Researcher: The target is a bacterial ferredoxin: MRGGDFEERSVGELRVRIDRTLCVGFGDCITEAPEAFVLDEGGTAVFVKPDAVERERLLRACDCCPVDAITVWNADGTQIVPAACEQVP

The starting design is a 91-residue minibinder: SRHMKRVFKMMVKEARKHLSDPKKYKMAAKLTIMAYLEIMKLGFSRKYREAFLDIKFPEAIEELKKEWKSKKDIEKAREAFKRMKEIVLNN

This is the structural model for those sequences.
Amino acid sequence: MRGGDFEERSVGELRVRIDRTLCVGFGDCITEAPEAFVLDEGGTAVFVKPDAVERERLLRACDCCPVDAITVWNADGTQIVPAACEQVP
Amino acid sequence: SRHMKRVFKMMVKEARKHLSDPKKYKMAAKLTIMAYLEIMKLGFSRKYREAFLDIKFPEAIEELKKEWKSKKDIEKAREAFKRMKEIVLNN
Repeated sequence: MRGGDFEERSVGELRVRIDRTLCVGFGDCITEAPEAFVLDEGGTAVFVKPDAVERERLLRACDCCPVDAITVWNADGTQIVPAACEQVP
Repeated sequence: SRHMKRVFKMMVKEARKHLSDPKKYKMAAKLTIMAYLEIMKLGFSRKYREAFLDIKFPEAIEELKKEWKSKKDIEKAREAFKRMKEIVLNN
């Protein structure tokens, strides 16, 4: 894991990454999945027990971030969150 | 929307260019994102966006002064707001 700029965790087949430089602490992910995320002292989301959250609720929690600070890939490297079709203006 | 999320990311990245402390650049970005959300909800034209921000950014600065003691960091926030204002006006 690269130091300082992101935090990453394997959750079953998923790879979940929080971009610590983008996360401004709105807390939408925590509201959706409080078992998986908490804010650290700097107001940035960090992992707690993301594998305690069912897959679909975890994905919704990751997708609800207003700044897209959380990225999720499946085992084959396909990006699930945000959805790959980001070119829509 | 996807466009708005892109704009929010631009604001966070822009604020980070001016303020090294994560709590500070994130607060500056949050205040601007909230102003942008209100602009988009109310449908302001470019002219009214500028007038609105010319009110909101001085208010944001006074809010920051309640917790930030560094005059240098306050001036960096002014520059960050100036740059993020351009993002709001162009998006």

Modeller: All the structures and binding changes discussed here are computer predictions, not laboratory measurements.

Researcher: The first trial makes two substitutions in the binder, K9R and L37M. K9, on helix 1, rests against target L22 and V67, while L37, on helix 2, has no lasting contact. What's the effect on binding?

Modeller: Positive, and the predicted gain is large. R9 keeps both contacts and adds a salt bridge to target D68, while M37 reaches target F26. Charge pairing and a flexible side chain against an aromatic ring could each help, but their shares can't be separated. Both go forward in the baseline, the best design so far.

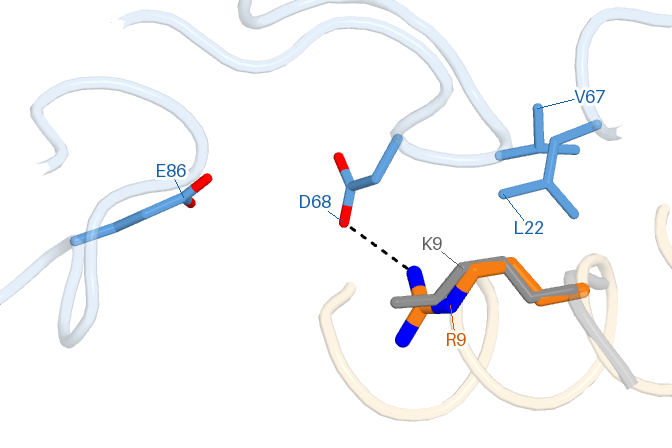
Binder K9R beside target L22, V67, D68 and E86, with the old side chain gray, the new one orange and target residues blue. In every panel, a dashed line is a polar contact in that particular model; the text counts only contacts that most of the models share.

Researcher: Binder K30, on helix 2, lies against target F26 and hydrogen-bonds to the backbone of target G25. Does K30Y reduce binding?

Modeller: Yes, it sharply reduces predicted binding, and the binder can no longer be placed reliably. A rigid ring probably can't reproduce lysine's slender stem and hydrogen-bonding tip here. K30 stays.

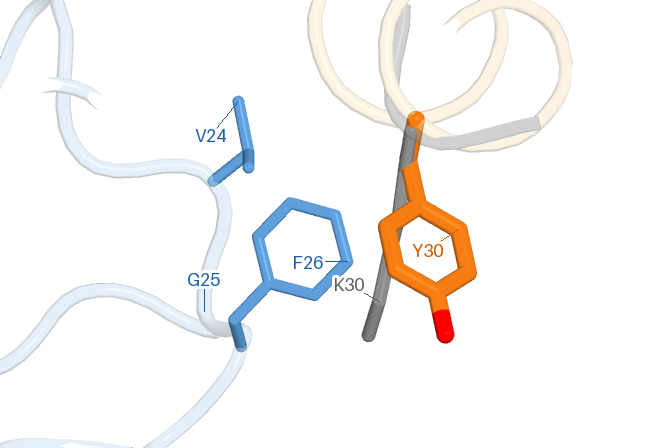
Binder K30Y, laid onto the earlier design's pose, near target V24, G25 and F26.

Researcher: Binder F8, on helix 1, touches target P66. Binder K26, on helix 2, packs against target C23 and V24 and hydrogen-bonds to target T44 and the backbone of R20 and C23. Suppose F8I and K26V were present. Would this be a poorer binder?

Modeller: Yes, a far poorer one in the prediction, with no dependable bound arrangement. Valine's side chain can make none of lysine's hydrogen bonds, which makes it a likely cause, though F8I may contribute. Neither is kept.

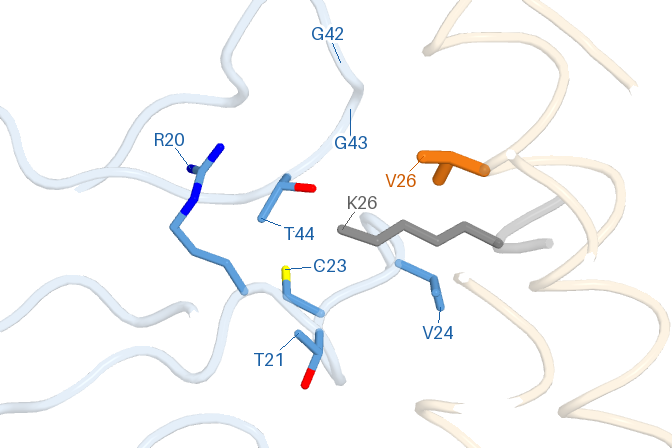
Binder K26V among target R20, T21, C23, V24, G42, G43 and T44.

Researcher: The next trial pairs K26V with Y25R. Binder Y25, also on helix 2, hydrogen-bonds to the backbone of target T21, in the loop that K26 holds. What's the effect on binding?

Modeller: Strongly negative, as modelled, and the binder's placement is again uncertain. Changing both neighbours probably releases that loop, although the trial isolates neither. The baseline stands.

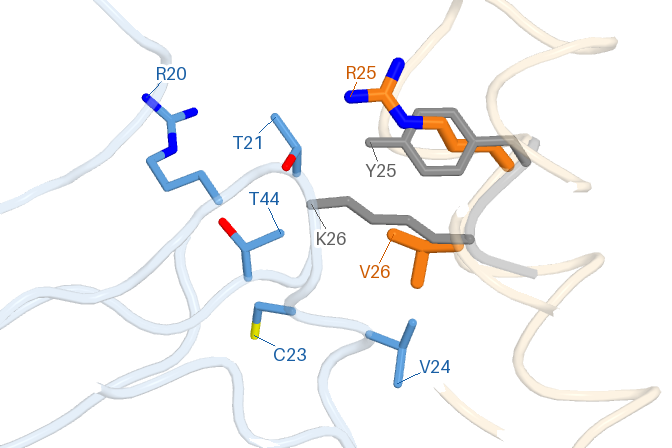
Binder K26V and Y25R with target R20, T21, C23, V24 and T44.

Researcher: Does Y25Q alone, replacing that tyrosine bonded to target T21, reduce binding?

Modeller: Yes, predicted binding falls steeply. Q25 makes no lasting contact, and binder K26 loses its packing against target C23 and its bond to target T44. This suggests that tyrosine both reaches the loop and helps position the adjacent lysine. Y25 stays.

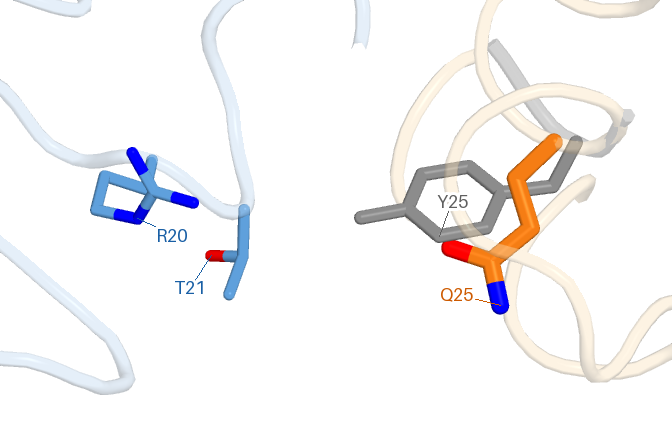
Binder Y25Q near target R20 and T21.

Researcher: Binder I33, on helix 2, sits against target F26. With I33M, would the design become a poorer binder?

Modeller: Yes, it is predicted to be poorer. M33 touches target V24 and V67 as well as F26, and binder F8 also reaches V67, but binder V12 loses target V24. The longer side chain may disturb the packing around it, so extra contacts needn't mean a better fit. I33 is retained.

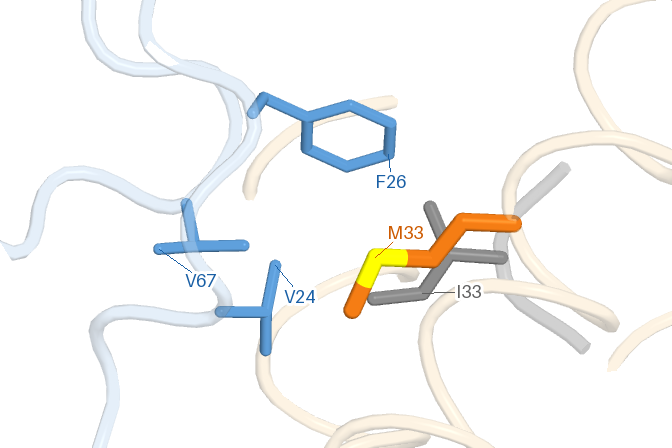
Binder I33M beside target V24, F26 and V67.

Researcher: On helix 1, binder R9 touches target L22 and V67 and pairs with D68, while binder V12 meets target L22 and V24. What do R9P and V12A together do to binding?

Modeller: Negative, by the prediction. Both new residues touch only target V67. Binder K5 also stops packing against target P66 and D68, and binder K26 against target C23. Proline removes the salt bridge and may distort the helix, while alanine covers less hydrophobic surface. Either could matter, and both are dropped.

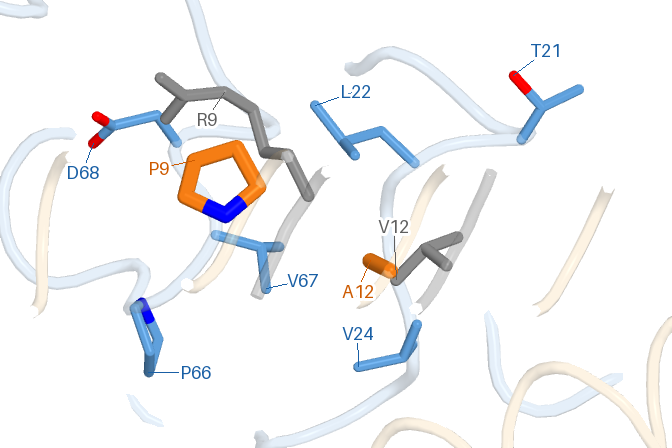
Binder R9P and V12A with target T21, L22, V24, P66, V67 and D68.

Researcher: The binder's own E86, on helix 4, has no regular partner on the target. Does E86K reduce binding?

Modeller: No, predicted binding holds about level. K86 doesn't engage the target either, which probably explains why reversing the charge matters so little. The baseline keeps E86.

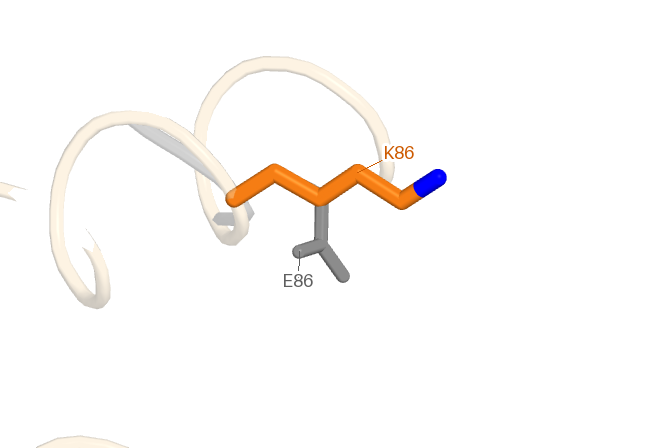
Binder E86K, with no target residue close enough to draw.

Researcher: Binder K23, on helix 2, touches target G42, and binder K26 has its bonds to target R20, C23 and T44. Suppose K23Q and K26I were present. Would binding be poorer?

Modeller: Yes, it is expected to be far poorer, and no trustworthy pose emerges. Isoleucine, like valine, lacks the amino group that makes those bonds. That points to K26 again, although it is never changed alone. The baseline is unchanged.

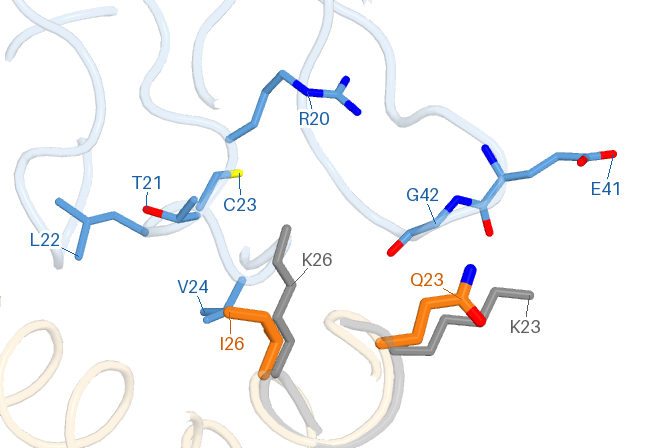
Binder K26I and K23Q, laid onto the earlier design's pose, near target R20 through V24, E41 and G42.

Researcher: I33R puts a charge where the binder's isoleucine meets target F26. What's the effect on binding?

Modeller: The computed effect is negative. R33 touches target F26 and P66 and forms a salt bridge with target D28, but binder M37 loses its contact with F26. The new charge pair apparently doesn't make up for disturbed hydrophobic packing, and I33 stays.

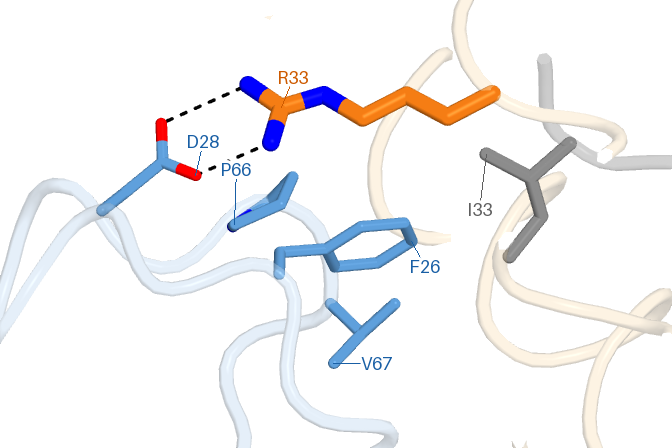
Binder I33R with target F26, D28, P66 and V67.

Researcher: Binder R16, on helix 1, leans on target T21, whose backbone bonds to binder Y25. Does combining R16L with Y25R reduce binding?

Modeller: Yes, it reduces modelled binding. L16 still touches T21, but R25 finds no stable partner, and binder K26 loses its bond to target T44. The resemblance to Y25Q implicates the missing tyrosine, though the contacts don't clearly explain why this loss is milder. Neither substitution goes forward.

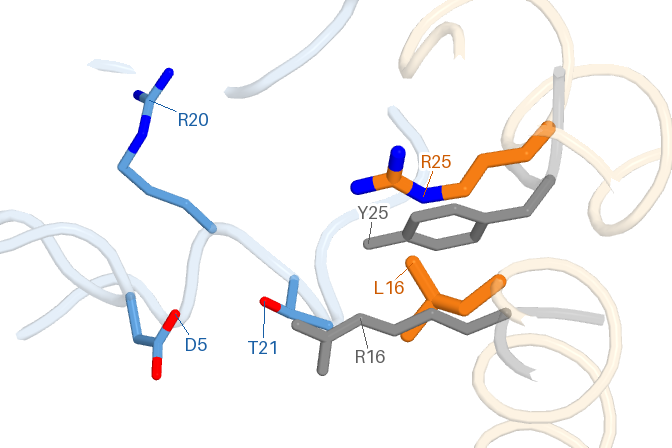
Binder R16L and Y25R near target D5, R20 and T21.

Researcher: Suppose I33F were present, with an aromatic ring replacing the binder's isoleucine against target F26. Would this be a poorer binder?

Modeller: Yes, a much poorer one, according to the prediction. The pose is too uncertain to read contacts from, but the ring may be too bulky for a space that suits isoleucine. The baseline stands.

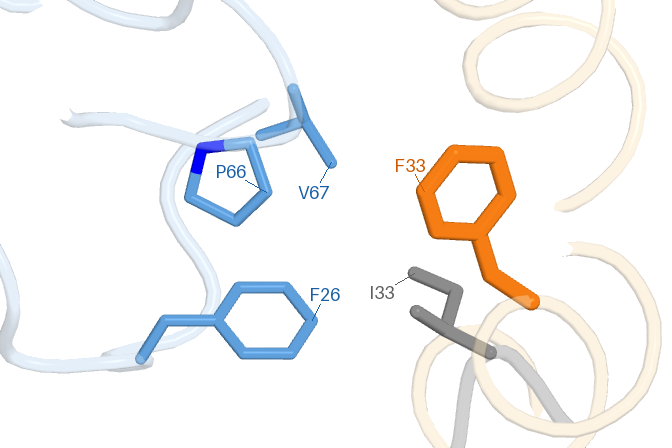
Binder I33F near target F26, P66 and V67.

Researcher: F8N replaces the binder's ring against target P66 with a small polar side chain. What's the effect on binding?

Modeller: Positive, with a large predicted gain. N8 hydrogen-bonds to the backbone of P66, and binder K30 gains contact with target V24. An amide that satisfies a backbone carbonyl seems to suit this spot better than a large hydrophobic ring. F8N joins the baseline.

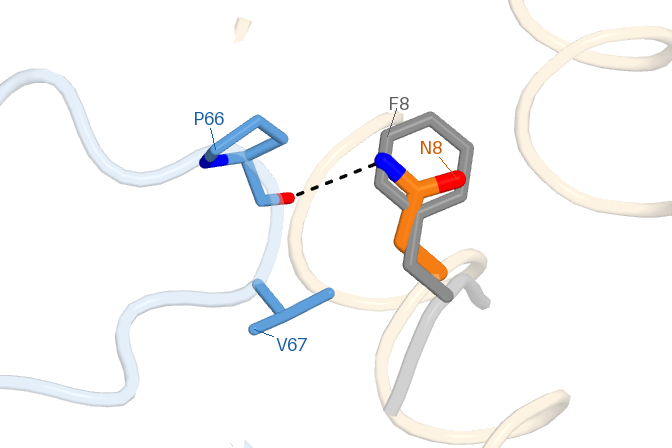
Binder F8N beside target P66 and V67.

Researcher: Binder I61, on helix 3, makes no persistent contact with the target. Does I61L reduce binding?

Modeller: No, binding is predicted to stay about the same. L61 also remains out of contact, and such a conservative swap probably changes little. It isn't carried forward.

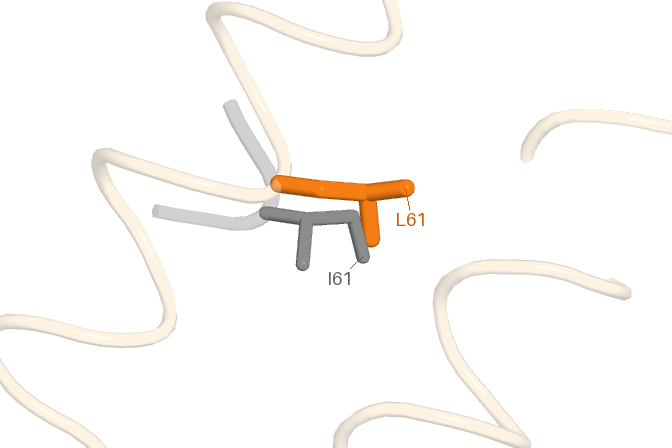
Binder I61L, with no target residue near enough to show.

Researcher: Binder R16 touches target T21, and binder K30 now lies against target V24 and F26 while bonding to the G25 backbone. With R16G and K30L, would the design bind more poorly?

Modeller: Yes, more poorly in the prediction. G16 loses the T21 contact, and L30 keeps the packing but not the hydrogen bond. Either loss could be responsible, and glycine may also loosen helix 1. Both are set aside.

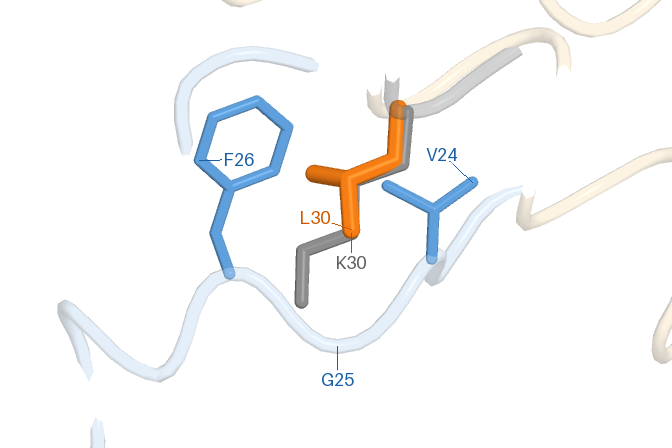
Binder K30L with target V24, G25 and F26.

Researcher: Binder T32, on helix 2, and binder F44, in a loop, both lack lasting target contacts. What's the effect of T32A with F44I?

Modeller: Positive: predicted binding improves. Neither new residue engages the target, so the contacts don't explain it. Alanine favors helices, and either change might adjust the binder's own packing, but that is conjecture. Both enter the baseline.

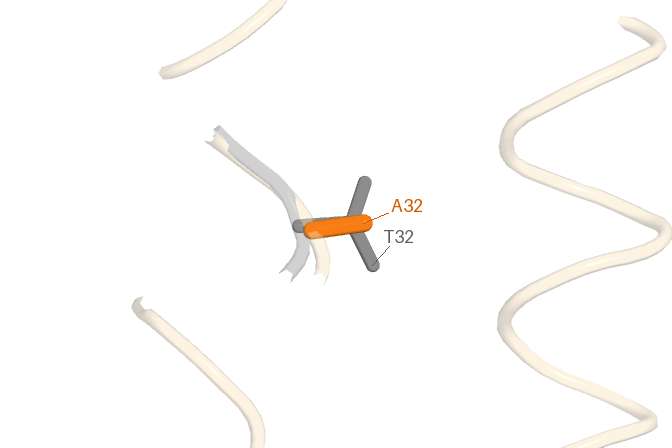
Binder T32A, with no target residue within drawing range.

Researcher: Binder I33 still rests against target F26. Does I33K reduce binding?

Modeller: Yes, the predicted drop is large. K33 touches target F26 and P66, while binder M37 loses both. Like arginine, lysine seems to displace methionine and bring charge into a hydrophobic patch. I33 stays.

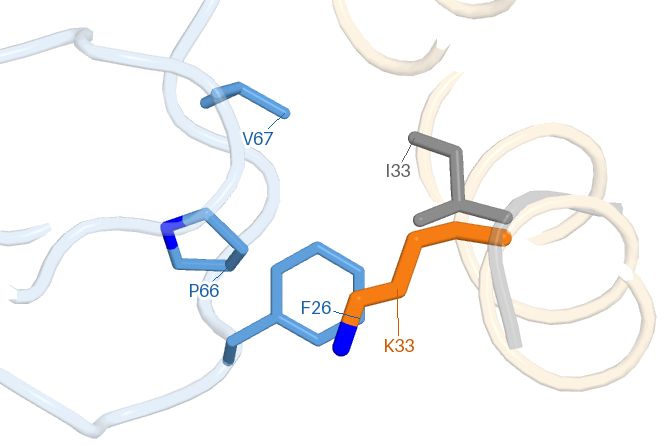
Binder I33K beside target F26, P66 and V67.

Researcher: Which design is best overall?

Modeller: The one carrying F8N, K9R, T32A, L37M and F44I. It has a confidently modelled interface and is predicted to bind far better than the start: SRHMKRVNRMMVKEARKHLSDPKKYKMAAKLAIMAYMEIMKLGISRKYREAFLDIKFPEAIEELKKEWKSKKDIEKAREAFKRMKEIVLNN

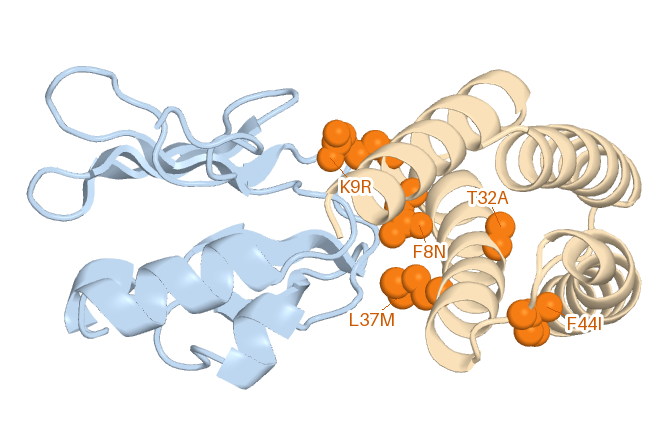
The final complex, with the target pale blue, the binder pale orange and side chains that differ from the start as orange spheres.

Researcher: What does this target want from a binder?

Modeller: The predictions favor hydrogen bonds to the backbone of its loops, arranged around closely fitted hydrophobic packing. On binder helix 1, that means asparagine at 8 for the backbone of target P66, arginine at 9 for target L22, V67 and D68, and valine at 12 for target L22 and V24. Binder K5, never varied, bonds to the backbone of target D63 and C65 and also pairs with D68.

On helix 2, they favor Y25 and K26 for the target loop from R20 to V24, and K30 for the backbone of target G25. Target F26 is best met by compact, branched I33 with flexible M37 alongside. The evidence for binder positions 9, 12, 26 and 37 comes from paired substitutions, so it is less direct.

The predictions argue against removing the hydrogen-bonding groups at 25, 26 and 30, and more tentatively against proline or glycine in helix 1. They also disfavor longer, aromatic or positively charged side chains at 33, where added contacts come at a neighbour's expense.